# Fitting a helical minibinder to a Streptomyces M23 peptidase domain

The starting design is a 72-residue minibinder with three helices. It lays the first of them across its target, a peptidase M23 domain-containing protein from Streptomyces.

Target sequence: MHTTTTFLLALLTLWPVGPPPPDVVRGWHPPAGPYAPGHRGVDLAAPEGTTVLAPAAGTVTFAGPVGGRGAVTLTLSGTGTPPLRTTFTPVTPLVKPGDRVPAGTPLARVSPGTHCPRTCLHWGLLRDRTYLDPLRLLHRSPSRLLPLRR

Starting design: MKKKKEKKQEIEVENRFHLLEEILDSEPPNKKAEEIFEILEDLYDKFMEKPDEKIYKEIQKMEKELEKALKQ

Predicted structure:
Amino acid sequence: MHTTTTFLLALLTLWPVGPPPPDVVRGWHPPAGPYAPGHRGVDLAAPEGTTVLAPAAGTVTFAGPVGGRGAVTLTLSGTGTPPLRTTFTPVTPLVKPGDRVPAGTPLARVSPGTHCPRTCLHWGLLRDRTYLDPLRLLHRSPSRLLPLRR
Amino acid sequence: MKKKKEKKQEIEVENRFHLLEEILDSEPPNKKAEEIFEILEDLYDKFMEKPDEKIYKEIQKMEKELEKALKQ
């Protein structure tokens, strides 16, 4: 084998919306520097009422309102120290802080939000204070996902 | 007072701050909201260094002001 394959020890991961896999309507674009525009997650096409599923096993560490909209944060099991956290907004939570959930557990339903008139779900991923591309959770090639901002 | 309450507040505040960062990335440019968020950033840093009920209440107040700014 001429390539080194990196294995994720938490092998069960899935899209938080679908099936089928949703369109990525706005890709991950970390800010280039202070005050630069950017996007600390991805936006997924998802109609209001769509069920948001845990993309991997974890513990709910936040569920409630923030900035006038509902949100959920899930701290992922077996992802190192500090662990990965994944975030979802705008949503109406179906879970409470402290809940331990396997992958595929309904976490929330997509709710309307002022910043997402295109019926989208914001999905974030971070380790400690550093944002990462959430599509990495899926073992999908990030390069086959195109930025949708035009 | 109860240490469990302080831990719950720390977790809540930390998660709320990161969620606000993500929310503002998805909002149209809004100078009022940006000004309020700079205040929140300072309060967040102080709270995470040393949790304090007065700072926690000020964070809640400024988050309400941010919500107003995001609406109009």
């Amino acid at each position: 084998m001429h390539t080194t394959t990196t294995f994720l020890l938490a092998l069960l991961t899935l899209w938080p919306v679908g099936p089928p896999p949703p369109d990525v309507v706005r890709g991950w674009h970390p800010p280039a520097g202070p005050y630069a525009p950017g996007h600390r997650g991805v936006d997924l096409a998802a109609p209001e009422g769509t069920t948001v599923l845990a993309p991997a096993a974890g513990t709910v560490t936040f569920a409630g309102p923030v900035g006038g909209r509902g949100a959920v944060t899930l701290t992922l099991s077996g992802t190192g120290t500090p662990p990965l956290r994944t975030t979802f907004t705008p949503v109406t939570p179906l879970v409470k802080p402290g809940d331990r959930v396997p992958a595929g557990t309904p976490l929330a339903r997509v709710s309307p939000g002022t910043h997402c008139p295109r019926t989208c779900l914001h999905w974030g991923l971070l380790r400690d204070r550093t944002y990462l591309d959430p599509l990495r959770l899926l073992h999908r090639s990030p390069s086959r996902l195109l930025p949708l901002r035009r | 007072m109860k240490k469990k309450k302080e831990k719950k507040q720390e977790i809540e505040v930390e998660n709320r701050f990161h969620l606000l960062e993500e929310i503002l990335d998805s909002e149209p440019p809004n100078k009022k909201a940006e000004e309020i968020f700079e205040i929140l950033e300072d309060l967040y840093d102080k709270f995470m260094e040393k949790p304090d009920e007065k700072i926690y209440k000020e964070i809640q107040k400024m988050e309400k002001e941010l919500e107003k700014a995001l609406k109009q």

All structures and binding effects here are computed predictions, not measurements.

Along helix 1, the binder's Arg16, Leu19, Leu20 and Ile23 cover a hydrophobic patch around target Phe62 and Val66. Binder Glu22 hydrogen-bonds to target Thr87 and His122, while binder Glu14, Asp25 and Glu27 form salt bridges with target Arg85, Arg40 and Arg69, respectively.

Each step edits the best binder so far, which we call the template.

## Helix 1 and its neighbours

Step 1. Does the binder hold its target more tightly with Arg16 to Asp and Glu67 to His?

Prediction: No, binding is far weaker, and the template stays. In the template, Arg16 lies against target Phe62 and Val66 and hydrogen-bonds to the backbone of target Pro65, while Glu67 on helix 3 rests on target Gly67 and Gly68. The variant cannot be placed reliably. A short, negative aspartate is probably a poor substitute for arginine here, but either edit could be responsible.

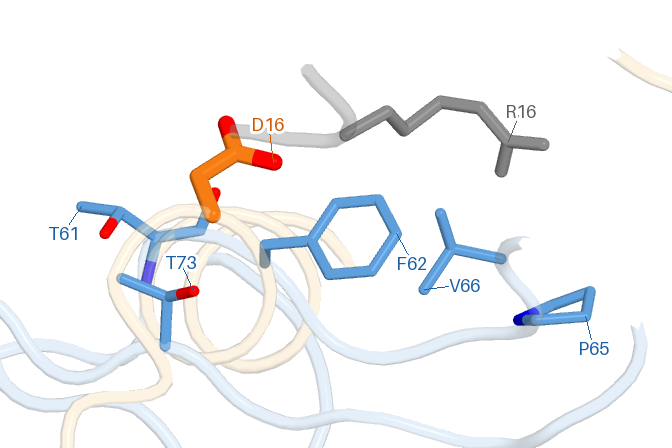
Arg16 to Asp, overlaid on the earlier pose, with the old side chain gray, the new one orange and target residues, including Phe62, Pro65 and Val66, blue. Only one of the repeated predictions is pictured each time, with dashes for its possible hydrogen bonds; some don't hold up in repeat predictions, and the text doesn't count them.

Step 2. What is your verdict on Glu12 to Leu with Glu67 to His: tighter, looser or the same?

Prediction: Much looser. Binder Glu12 has no steady contact to lose, yet again no dependable pose emerges. Suspicion falls on the shared histidine edit beside target Gly67 and Gly68, although it is never tested alone.

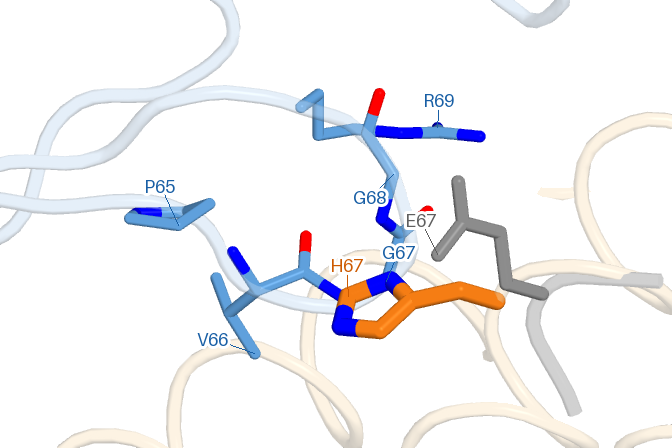
Glu67 to His, overlaid on the earlier pose beside target Val66, Gly67, Gly68 and Arg69.

Step 3. Should we expect Glu22 to His with Glu38 to His to enhance or reduce affinity?

Prediction: Reduce it. Binder His22 keeps the hydrogen bonds to target Thr87 and His122 and also touches target Arg40. On helix 2, His38 settles against target Tyr35, which the glutamate only grazed, and binder Glu41 gains a hydrogen bond to it. However, binder His18 loses its backbone hydrogen bond to target Tyr131. That loss may outweigh the gains, but the contacts do not settle it.

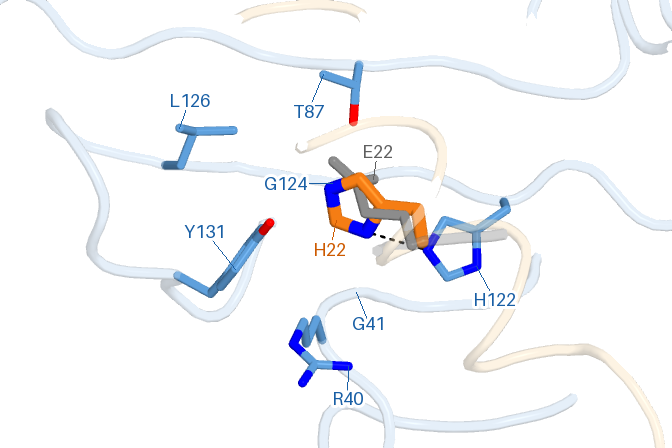
Glu22 to His among target Arg40, Thr87, His122 and Tyr131.

Step 4. Is complex formation favoured or disfavoured by His18 to Asp with Leu20 to Asn?

Prediction: Strongly disfavoured. In the template, His18 leans on target Leu126 and Arg129, and Leu20 covers target Val66. The variant has no trustworthy pose. Both replacements are small and polar, so they plausibly cover the target's leucine and valine poorly.

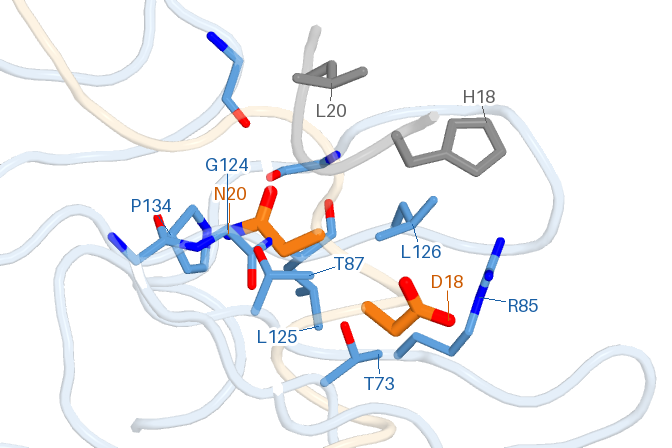
His18 to Asp and Leu20 to Asn, overlaid on the earlier pose, with target Arg40, Arg85, Thr87 and Leu126.

## The charged flanks of helix 1

Step 5. Does Glu14 to Leu bind more tightly than the template?

Prediction: No, binding is essentially unchanged, and the edit is not kept. The salt bridge to target Arg85 gives way to a simple contact with the same residue. Meanwhile binder Glu21 gains a salt bridge to target Arg40 and packing against target Tyr131, which may compensate.

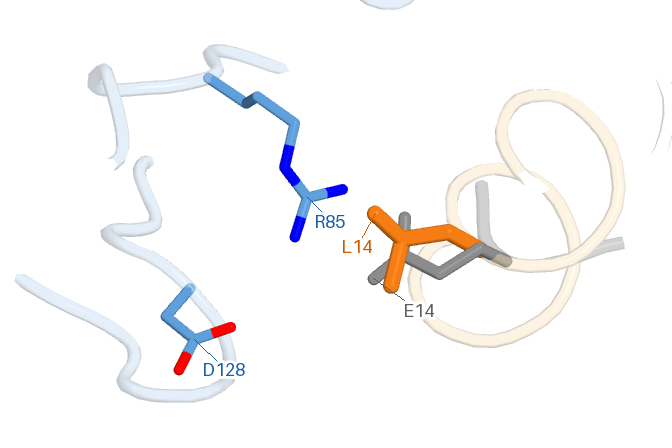
Glu14 to Leu beside target Arg85 and Asp128.

Step 6. Tighter, looser or the same for Glu21 to Ala?

Prediction: The same. Alanine still touches target Arg40 but cannot make the glutamate's hydrogen bond to target Tyr131. Since this edit comes alone, we can infer that the glutamate contributes little on balance.

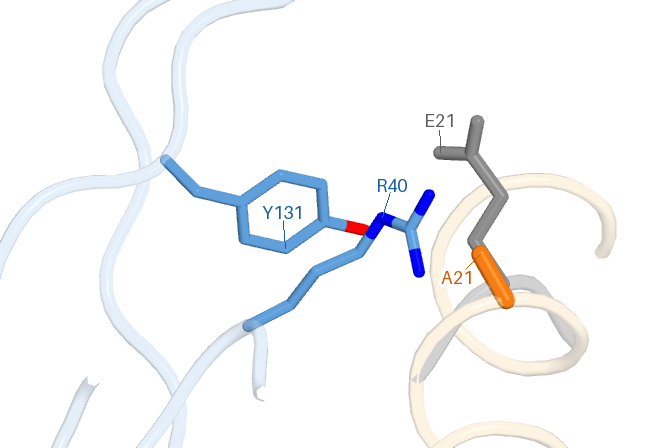
Glu21 to Ala beside target Arg40 and Tyr131.

## The patch around target Val66

Step 7. Is Ile23 to Val with Leu70 to Asn likely to raise or lower affinity?

Prediction: Lower it. Binder Ile23 spans target Val66 and Arg69, whereas valine, one carbon smaller, reaches only the arginine. On helix 3, Asn70 loses the leucine's faint contact with target Gly67 and Arg69. Binder Glu34 and Phe37 come against target Tyr35, apparently without making up the difference.

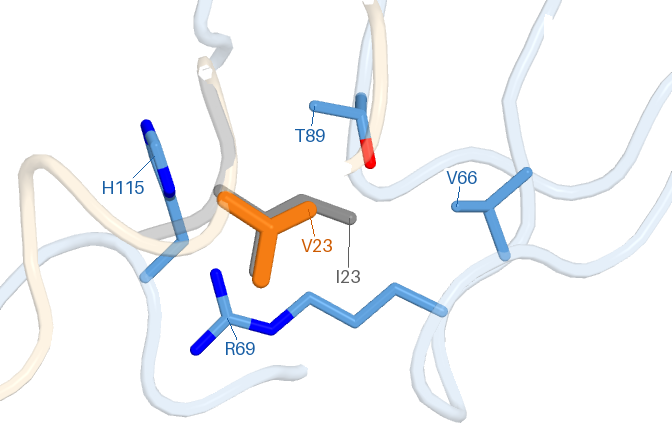
Ile23 to Val near target Val66, Arg69, Thr89 and His115.

Step 8. Does Arg16 to Trp favour or disfavour the complex?

Prediction: It strongly disfavours it. The arginine lies across target Phe62 and Val66 and reaches the backbone of target Pro65; with tryptophan, no convincing arrangement is found. A hydrophobic patch need not welcome every hydrophobic residue. Together with step 1, this suggests that the position suits a long, flexible, perhaps positive side chain.

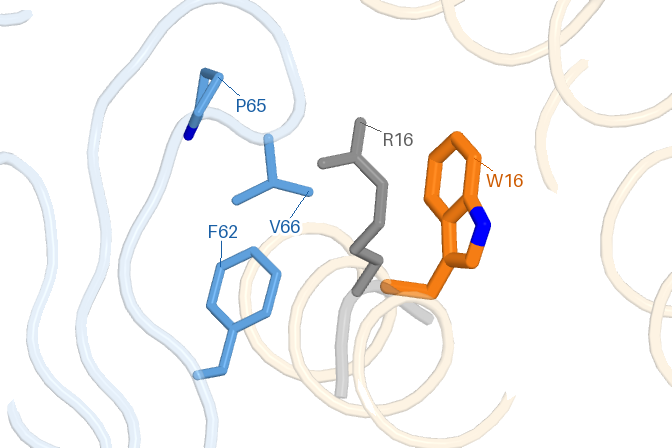
Arg16 to Trp, overlaid on the earlier pose beside target Phe62, Pro65 and Val66.

Step 9. Is binding tighter with Ile23 to Leu and Glu63 to Ile?

Prediction: No, it is weaker. Binder Leu23 keeps target Arg69 but trades target Val66 for Gly67. Binder Ile63 loses the glutamate's slight touch on that valine, and binder Arg16 loses its hydrogen bond to target Pro65. Leucine and isoleucine are the same size, so branching may matter, though the second edit clouds the comparison.

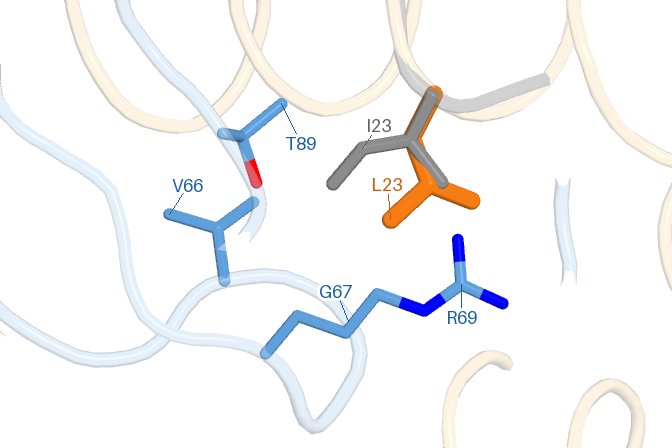
Ile23 to Leu near target Val66, Gly67 and Arg69.

Step 10. How would you call Leu20 to Gln: tighter, looser or the same?

Prediction: The same, so the starting design is still the template. Glutamine rests on target Val66 as leucine did. Hydrogen bonds from binder Arg16 to target Pro65 and from binder Glu21 to target Tyr131 disappear without evident cost. This position can evidently take a polar residue, which hints that step 4 suffers from Asp18 or from asparagine's shorter reach.

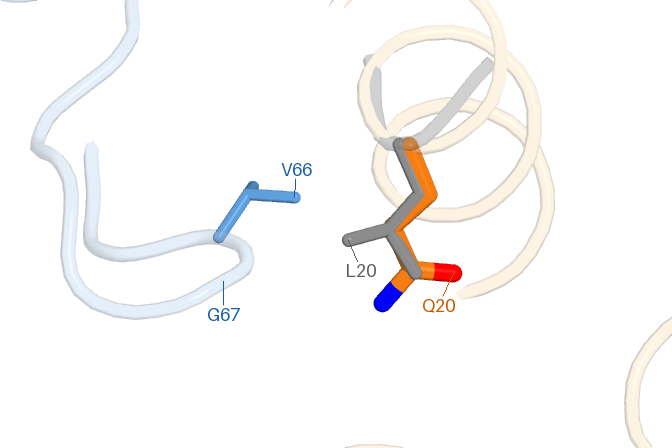
Leu20 to Gln beside target Val66 and Gly67.

## The target's histidines and the helix 2 edge

Step 11. Do you expect Ser26 to Met with Glu38 to Lys to enhance or reduce affinity?

Prediction: Enhance it, and both edits enter the template. Binder Ser26 touches only target His115, while the longer methionine also reaches target His122. Binder Lys38 lies against target Tyr35, which the glutamate hardly met. Both offer flexible carbon chains to aromatic rings, a plausible benefit, but neither can be credited separately.

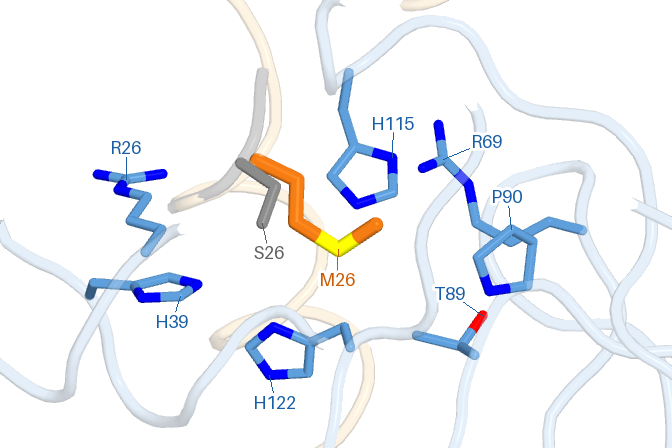
Ser26 to Met among target His39, Pro90, His115 and His122.

Step 12. Is the complex favoured or disfavoured by Tyr44 to Gly?

Prediction: Heavily disfavoured. Binder Tyr44 only brushes target Arg129, glycine makes no steady contact, and binder Glu63 even gains a hydrogen bond to the backbone of target Gly67. The contacts do not explain so large a loss. Replacing a big ring with flexible glycine may destabilize helix 2 or the binder's own packing.

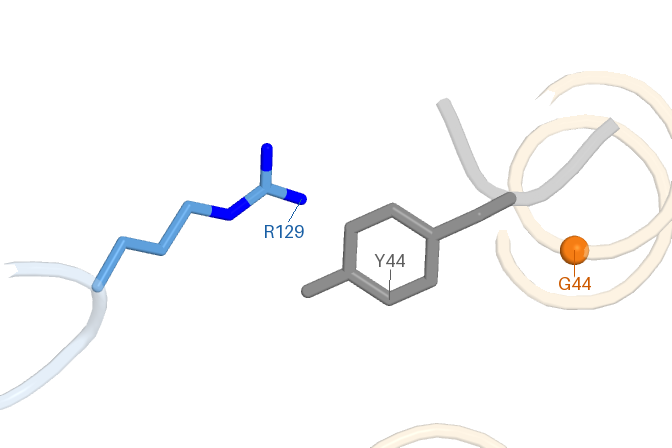
Tyr44 to Gly beside target Arg129.

Step 13. Do Asn15 to Ile and Asp45 to Phe tighten binding?

Prediction: No, it is about the same, and neither is kept. Binder Ile15 retains target Phe62 but loses the asparagine's contact with target Thr73 and hydrogen bond to target Arg85. Binder Phe45 gives up the aspartate's salt bridge to target Arg129 and finds no steady partner. Gains elsewhere may offset this: binder Glu21 pairs with target Arg40, and binder Ile23 and Met26 reach target Thr89 and Pro90, respectively.

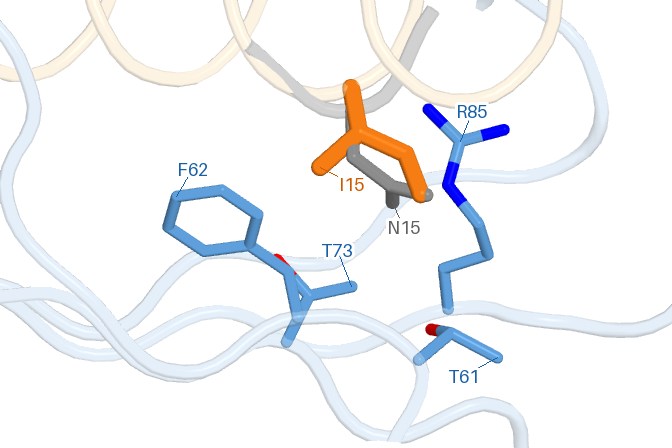
Asn15 to Ile near target Phe62, Thr73 and Arg85.

## Around target Gly67 and Arg69

Step 14. What is the verdict on Leu70 to Ile: tighter, looser or the same?

Prediction: The same, and leucine stays. A glancing contact with target Gly67 becomes an equally light one with target Arg69, as we might expect from a conservative swap at the rim.

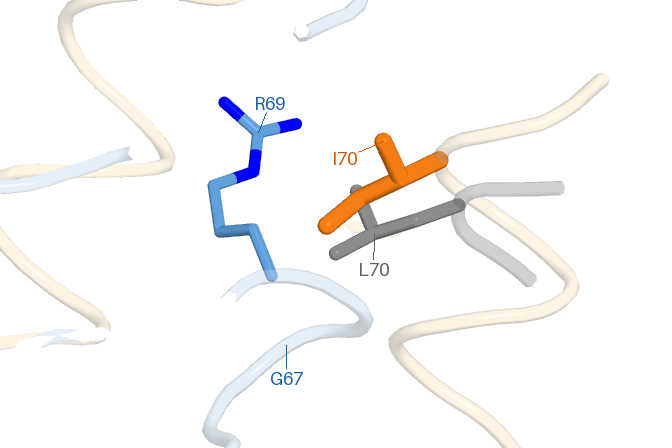
Leu70 to Ile beside target Gly67 and Arg69.

Step 15. Should Ile23 to Val with Lys38 to Arg enhance or reduce affinity?

Prediction: Reduce it. Where the isoleucine sits against target Val66 and Arg69, valine merely skims target Val66 and Gly67. Binder Arg38 also keeps little of the lysine's contact with target Tyr35. Every replacement of binder Ile23 has now accompanied a loss and less contact with target Val66, which is suggestive, although each came with a second edit.

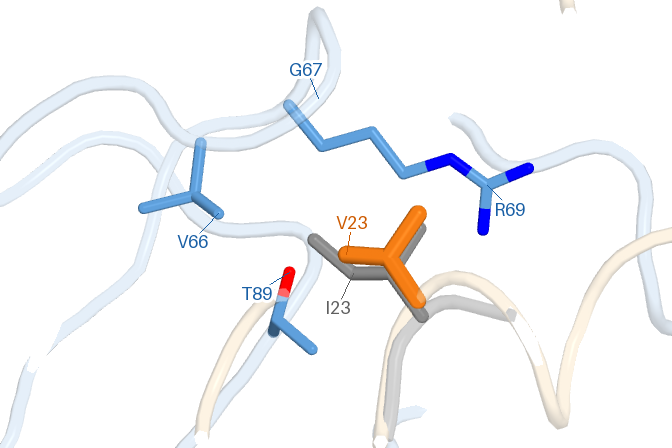
Ile23 to Val near target Val66, Gly67, Arg69 and Thr89.

## Around target Arg40, Leu126 and Tyr131

Step 16. Does Glu21 to Arg favour or disfavour complex formation?

Prediction: It favours it, and Arg21 joins the template. The arginine still lies against target Arg40, now bringing like charges together, and the hydrogen bond to target Tyr131 is gone. Binder Asn15 switches its hydrogen bond from target Arg85 to Thr73, and binder Arg16 loses its bond to target Pro65. These contacts do not clearly explain the gain. Since alanine was neutral in the earlier template, removing the acid is probably not enough; arginines can stack despite their charge, which may help here.

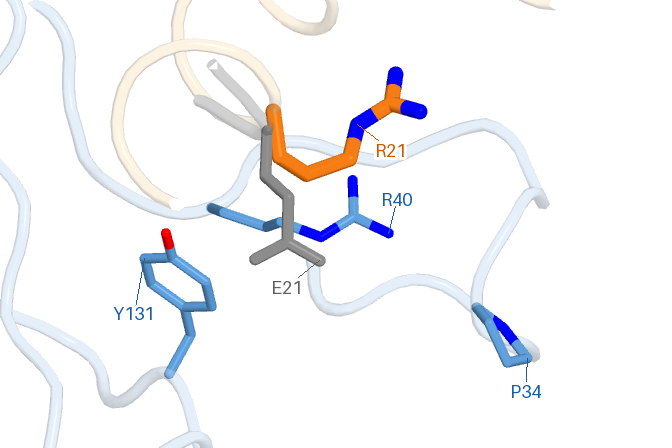
Glu21 to Arg near target Pro34, Arg40 and Tyr131.

Step 17. Does a variant with His18 to Ile and Asp45 to Phe bind more tightly than the template?

Prediction: Yes, more tightly, and both edits are kept. Binder Ile18 preserves the backbone hydrogen bond to target Tyr131 and offers target Leu126 a fully hydrophobic neighbour. Binder Phe45 lies against target Arg129, which the aspartate only grazes in this template. Target Tyr131 gains contact with binder Arg21 and loses a hydrogen bond to binder Glu22. Phe45 found no partner in step 13, so its value may depend on context, and neither edit is isolated.

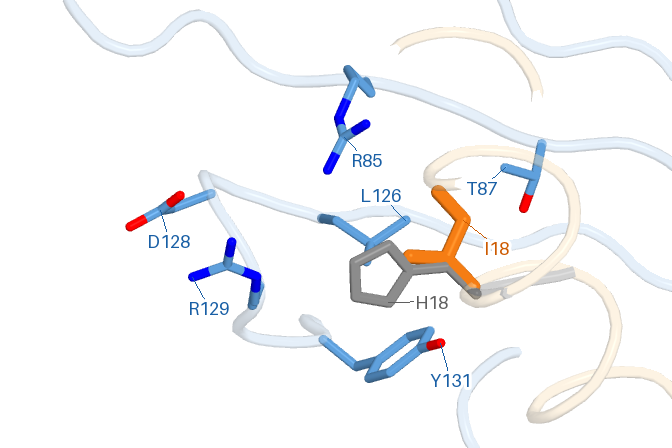
His18 to Ile among target Arg85, Leu126, Arg129 and Tyr131.

## The whole interface

The best design overall carries His18 to Ile, Glu21 to Arg, Ser26 to Met, Glu38 to Lys and Asp45 to Phe. It is predicted to bind far better than the start, with a confidently modelled interface.

Final design: MKKKKEKKQEIEVENRFILLREILDMEPPNKKAEEIFKILEDLYFKFMEKPDEKIYKEIQKMEKELEKALKQ

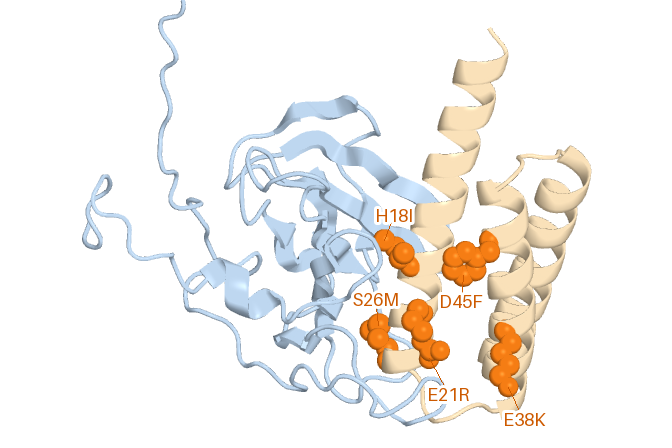
The final complex, with the target pale blue, the binder pale orange and the side chains that differ from the start as orange spheres.

So what does this target want? The predictions favour a helix that covers target Phe62 and Val66 with a long, flexible Arg16, a hydrophobic Leu19 and a beta-branched Ile23. Beside these, binder Glu22 hydrogen-bonds to target Thr87 and His122, and binder Asp25 and Glu27 pair with target arginines. Binder Leu19, Asp25 and Glu27 are never edited, so their roles rest on contacts alone.

Around that core, the predictions favour arginine at binder position 21, methionine at 26 together with lysine at 38, and isoleucine at 18 together with phenylalanine at 45. Binder positions 14, 20 and 70 tolerate some change. The predictions argue against tryptophan at 16 and glycine at 44. Less certainly, because the edits came in pairs, they also argue against aspartate at 16 or 18, histidine at 22 or 67, and valine or leucine at 23.